# Designing a nanobody against NblA

The target is the phycobilisome degradation protein NblA from Cyanobacteriota: MKPSQVIFPKFPVKQIAKRIIHMRQITRIDQQLFMSALLAKASLSLEEQTLVQEIYDGLNRGLIRVVE

Starting nanobody, numbered sequentially: QVQLQESGGGLVQAGGSLRLSCAASGRTDSIIVQGWFRQAPGKEREFVAAIFWSGGLSYDADSVKGRFAISRDNAKNTVYLQMNSLKPEDTAVYYCAAVRLRRVGGYPDMNRYWGQGTQVTVSS

All structures and effects on binding described here come from computational prediction, not laboratory measurement.

## Design 1: I31M/F52Y/S58D/L101R

Mutant I31M/F52Y/S58D/L101R is predicted to be strongly affinity-reducing, so the starting nanobody remains the baseline. There, binder F52 lies against target F34 and M35, and binder L101 against target V52 and Q53. Added polarity may disturb this packing, but the mutant cannot be placed reliably.

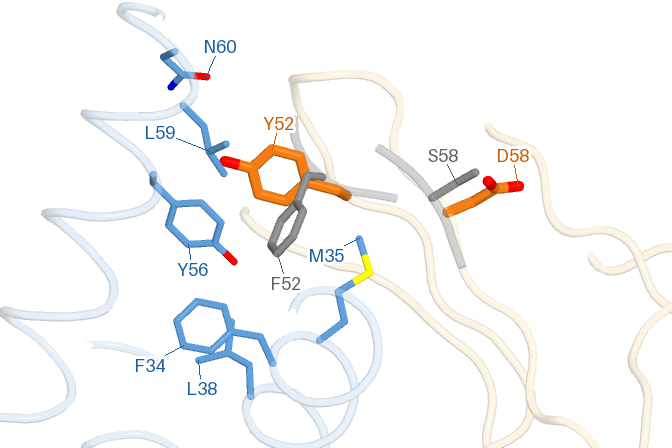
F52Y/S58D near target F34, M35 and Y56, with old side chains gray, new ones orange and target residues blue. Only one of the repeated predictions is pictured each time, with dashes for its possible hydrogen bonds; some don't hold up in repeat predictions, and the text doesn't count them.

## Design 2: I32W/R102Y

The binder bearing I32W/R102Y is predicted to underperform the baseline and is set aside. Binder I32 rests on target Y56, while R102 only grazes target Q53. Tryptophan may be too bulky, though no dependable complex emerges to show it.

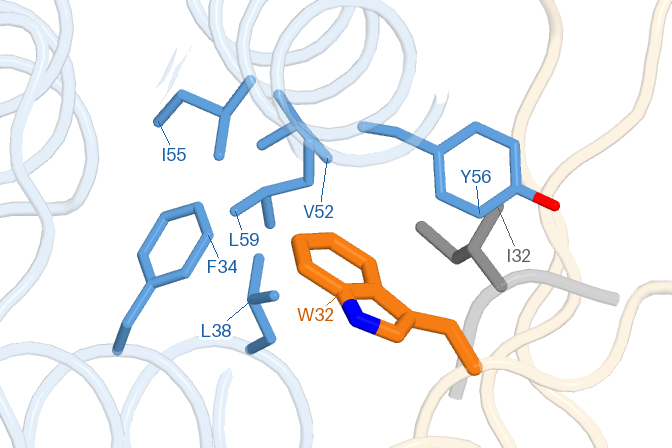
I32W near target L38, V52 and Y56.

## Design 3: V99A/L101M/M110I

With V99A/L101M/M110I installed, the binder is expected to prove superior and becomes the baseline. Binder I110 adds target L38 to methionine's contacts and retains the backbone hydrogen bond to target Q49. Binder M101 trades target V52 for Y56, while A99 keeps target L38 but releases L39. Together, the changes plausibly improve the hydrophobic fit.

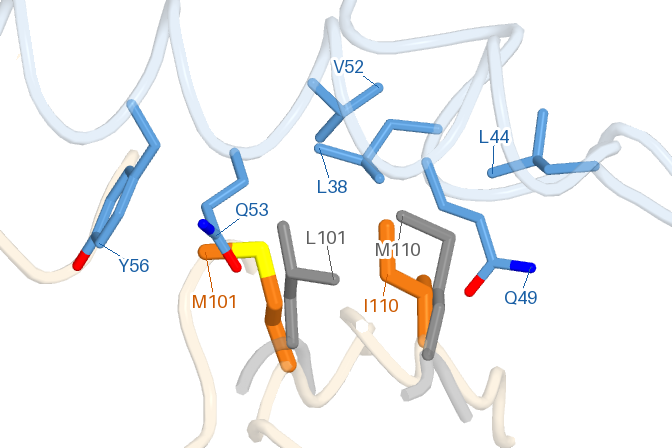
L101M/M110I near target L38, Q49 and Y56.

## Design 4: F52Y/L57P/Y59I

Mutant F52Y/L57P/Y59I is computed to be roughly affinity-neutral, and the baseline stands. Binder Y52 loses target F34 and Y56, and P57 gives up leucine's packing against target Q31, L59 and V66. Binder I59 forfeits a hydrogen bond to target Q32 but reaches M35. The contacts do not explain why these losses cost so little.

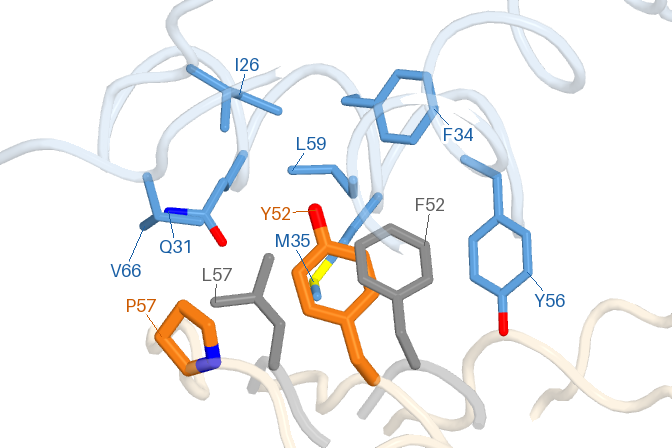
F52Y/L57P near target Q31, M35 and V66.

## Design 5: I31E/I32Y/M101Y/R112D

The binder bearing I31E/I32Y/M101Y/R112D is predicted to fall far below the baseline and is discarded. Binder R112 hydrogen-bonds to the backbone of target L38, K41 and A42, whereas aspartate's side chain cannot donate such bonds. This may contribute, but the mutant's placement is uncertain and the other changes could matter equally.

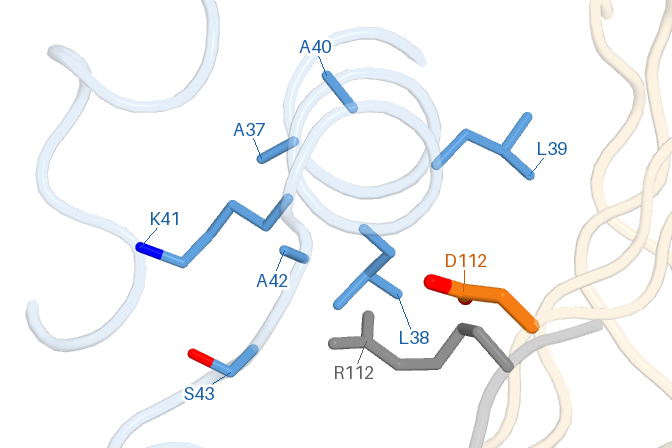
R112D near target L38, K41 and A42.

## Design 6: V33Y/G35D/L57I/R112Y

With V33Y/G35D/L57I/R112Y installed, the binder is expected to prove far inferior and is dropped. No convincing binding arrangement appears. Binder V33, G35 and R112 all lie near target L39, so aromatic bulk and a negative charge may be hard to accommodate around that leucine.

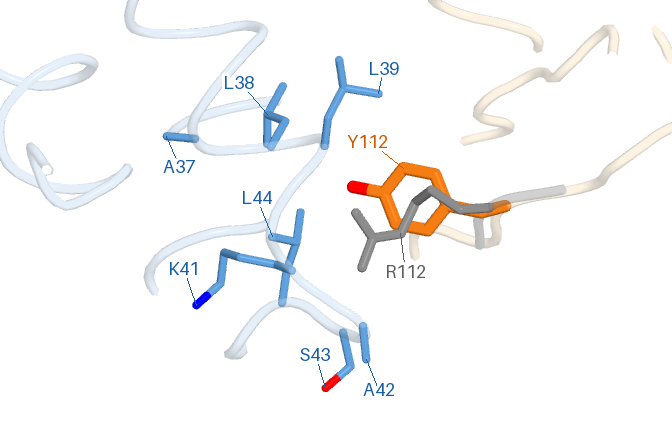
R112Y near target L38, L39 and K41.

## Design 7: I32L/L57R

Mutant I32L/L57R is modelled as strongly affinity-reducing and is not kept. Binder L32 preserves contact with target L38 and Y56, but R57 leaves target Q31 and merely brushes L59 and V66. Packing elsewhere against target F34, S36 and L39 also suffers. A charge beside nonpolar side chains is a plausible cause.

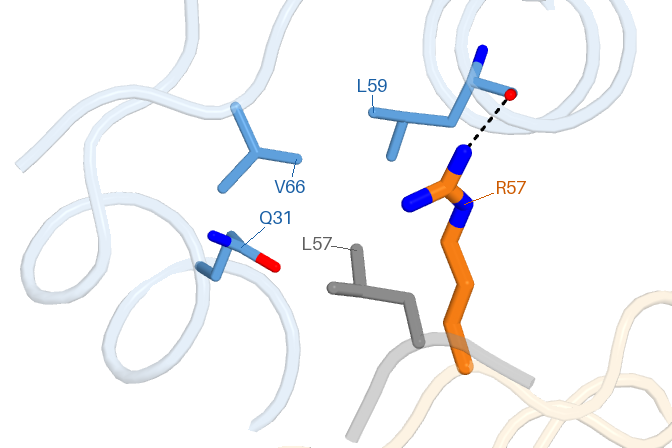
L57R near target Q31, L59 and V66.

## Design 8: R112N

The binder bearing R112N is predicted to outperform the baseline and replaces it. Asparagine hydrogen-bonds to the backbone of target L39, where arginine reaches L38, K41 and A42, and binder F37 gains target S36. This isolated change suggests that a compact, neutral hydrogen-bonding group suits the site, even though some packing is lost.

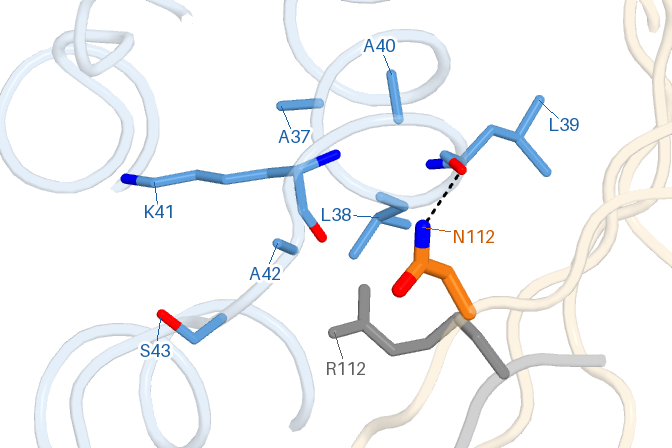
R112N near target L39, K41 and A42.

## Design 9: I51Y/L57Q/S58N

With I51Y/L57Q/S58N installed, binding is expected to be far weaker, so the baseline holds. Binder positions 51 and 58 make little contact before or after, while Q57 loosens leucine's hold on target Q31 and V66. Binder D60 also loses its backbone hydrogen bond to target R28, and binder D62 its salt bridge to that arginine, which may deepen the decline.

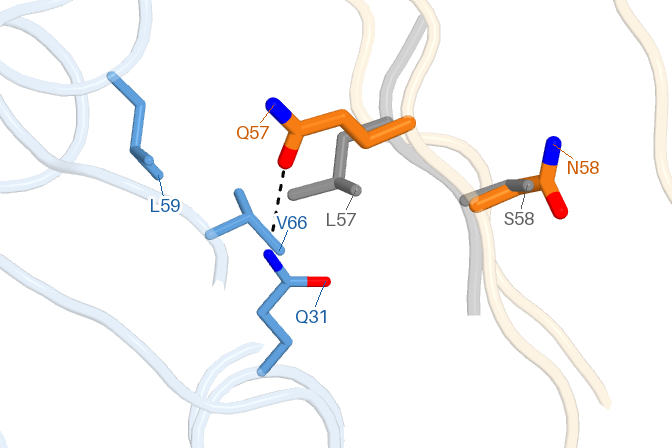
L57Q/S58N near target Q31, L59 and V66.

## Design 10: V33L/F52M

Mutant V33L/F52M is predicted to be affinity-enhancing and becomes the baseline. The longer binder L33 reaches target M35 while keeping L38 and L39. Binder M52 gives up target F34 but retains M35, Y56 and L59. Flexible methionine and the larger leucine may fit this hydrophobic surface better as a pair.

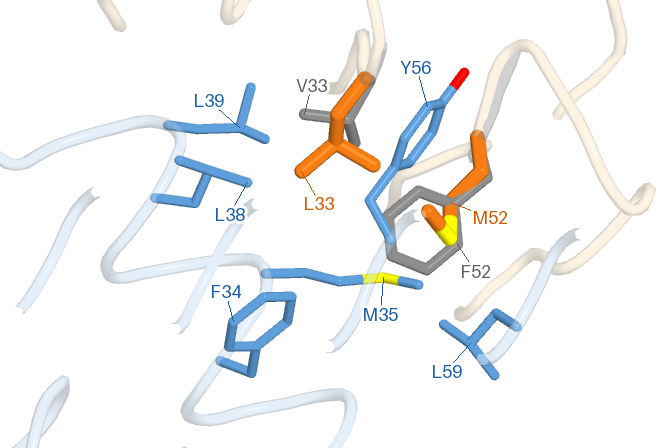
V33L/F52M near target M35, L38 and L39.

## Design 11: I32F/A99L

The binder bearing I32F/A99L underperforms the baseline in the prediction and is set aside. Binder F32 adds target V52 to Y56, and binder L99 adds target L39 to L38. These gains do not explain the decline: more contact need not mean a better fit.

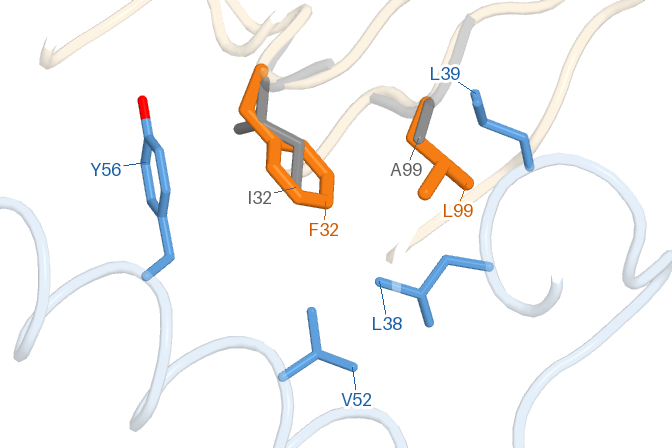
I32F/A99L near target L38, L39, V52 and Y56.

## Design 12: A97F/N112V

With A97F/N112V installed, the binder is expected to prove much poorer and is discarded. Its position on the target is unresolved. Phenylalanine may crowd target L39, which binder A97 already touches, and valine's side chain cannot replace the hydrogen bond from binder N112 to that residue's backbone.

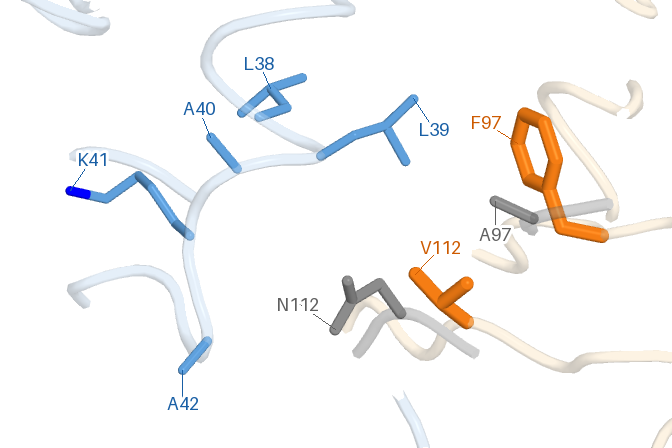
A97F/N112V near target L39, A40 and K41.

## Design 13: S54A/G55A/A99L/R103I

Mutant S54A/G55A/A99L/R103I is computed to be affinity-enhancing and is carried forward. Binder A54 exchanges a hydrogen bond to target N60 for packing against L59 and N60. Binder A55 settles on target L59, and I103 on target Q53, so added nonpolar contact probably helps. Binder L99 packs only against target L38. Its presence here hints that I32F is the liability in design 11.

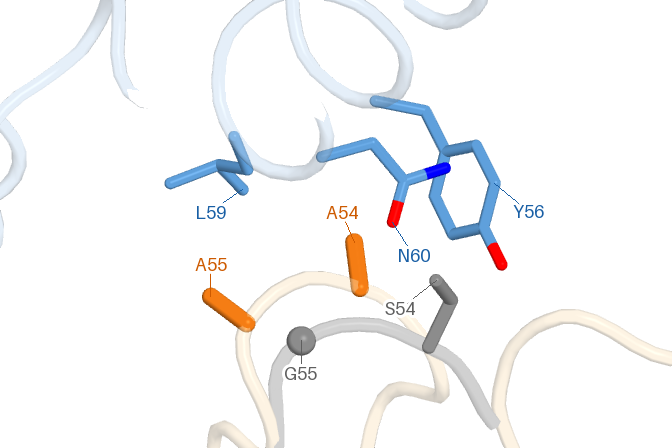
S54A/G55A near target Y56, L59 and N60.

## Design 14: Y59N/N112A

The binder bearing Y59N/N112A is predicted to trail the baseline by far and is dropped. Binder N59 bonds to the backbone of target R28 but loses tyrosine's packing there and its hydrogen bond to target Q32. Binder A112 surrenders the bonds to the backbone of target L39 and K41. Either change could be responsible.

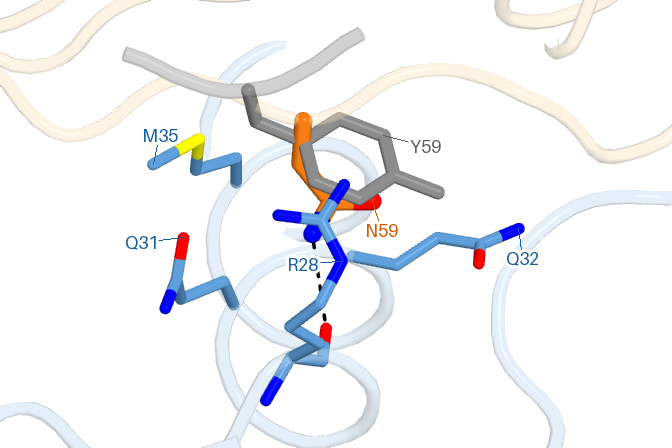
Y59N near target R28, Q31 and Q32.

## Design 15: W53R/A55R/G56D/P108V

With W53R/A55R/G56D/P108V installed, the binder is expected to prove about equivalent, and the baseline stays. Binder R53 and V108 preserve their predecessors' contacts, while D56 finds no stable partner. Binder R55 gains a hydrogen bond to the backbone of target I64, perhaps offsetting binder A54's separation from target L59 and N60.

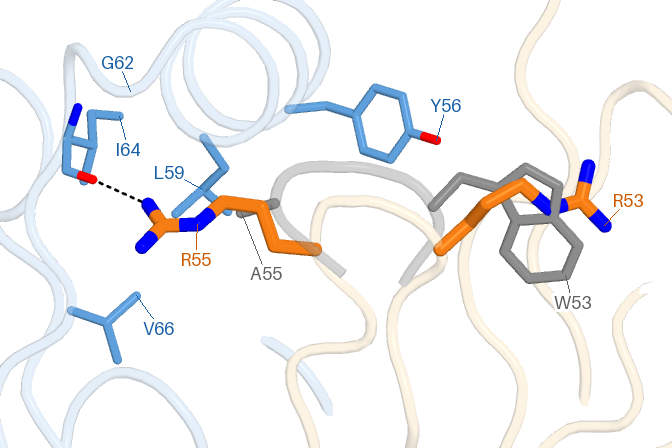
W53R/A55R near target Y56, L59 and I64.

## Design 16: A54N/S58H/Y107A/P108F

Mutant A54N/S58H/Y107A/P108F is modelled as strongly affinity-reducing and is not kept. Binder N54 replaces alanine's packing with a hydrogen bond to target Y56. Binder F108 keeps proline's partners, and positions 58 and 107 remain peripheral. Elsewhere, binder I110 loses its backbone bond to target Q49 and binder M52 leaves target M35, suggesting a wider disturbance.

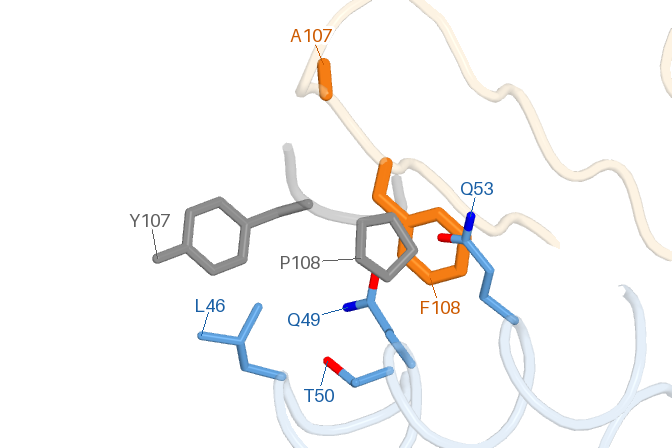
Y107A/P108F near target L46, Q49 and Q53.

## Design 17: W53K

The binder bearing W53K is predicted to perform much like the baseline, which is retained. Lysine lies against target Y56 as tryptophan does, presumably through its methylene groups, although binder I103 loses its packing on target Q53. An aromatic ring appears unnecessary here.

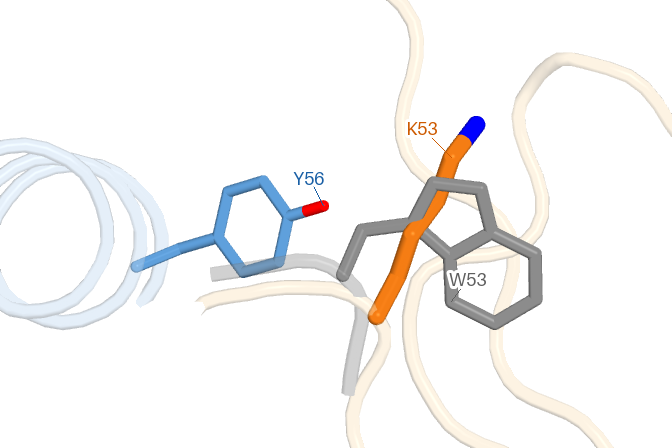
W53K near target Y56.

## What NblA wants from a binder

Design 13 is the best overall and is predicted to bind far better than the start, with a confidently modelled interface. It carries V33L/F52M/S54A/G55A/V99L/L101M/R103I/M110I/R112N.

Final sequence: QVQLQESGGGLVQAGGSLRLSCAASGRTDSIILQGWFRQAPGKEREFVAAIMWAAGLSYDADSVKGRFAISRDNAKNTVYLQMNSLKPEDTAVYYCAALRMRIVGGYPDINNYWGQGTQVTVSS

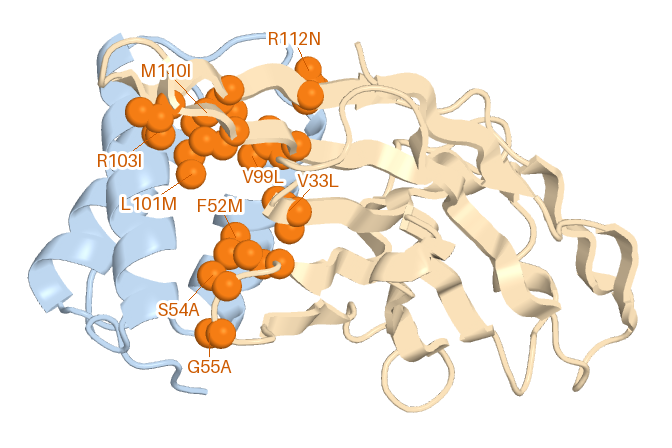
The final complex, with the target pale blue, the binder pale orange and side chains that differ from the start as orange spheres.

The predictions favor nonpolar side chains of modest size across the target's helices. Binder L33, M52, A97, L99 and I110 cover target M35, L38, L39, L44 and V52. Binder I32, A54, A55, L57, M101 and I103 extend that coverage over target Q53, Y56, L59 and V66. Binder position 53 is permissive, accepting tryptophan, lysine or arginine.

They also favor specific polar partners: binder N112 against the target backbone at L39 and K41, binder Y59 with target Q32, binder D62 with target R28, and the backbone bond from binder I110 to target Q49.

Designs are predicted to fare worse with aromatics at binder positions 32, 33 or 97, arginine or glutamine at 57, or aspartate, tyrosine, valine or alanine at 112. Each of these occurs alongside other changes, so their individual penalties remain inferences.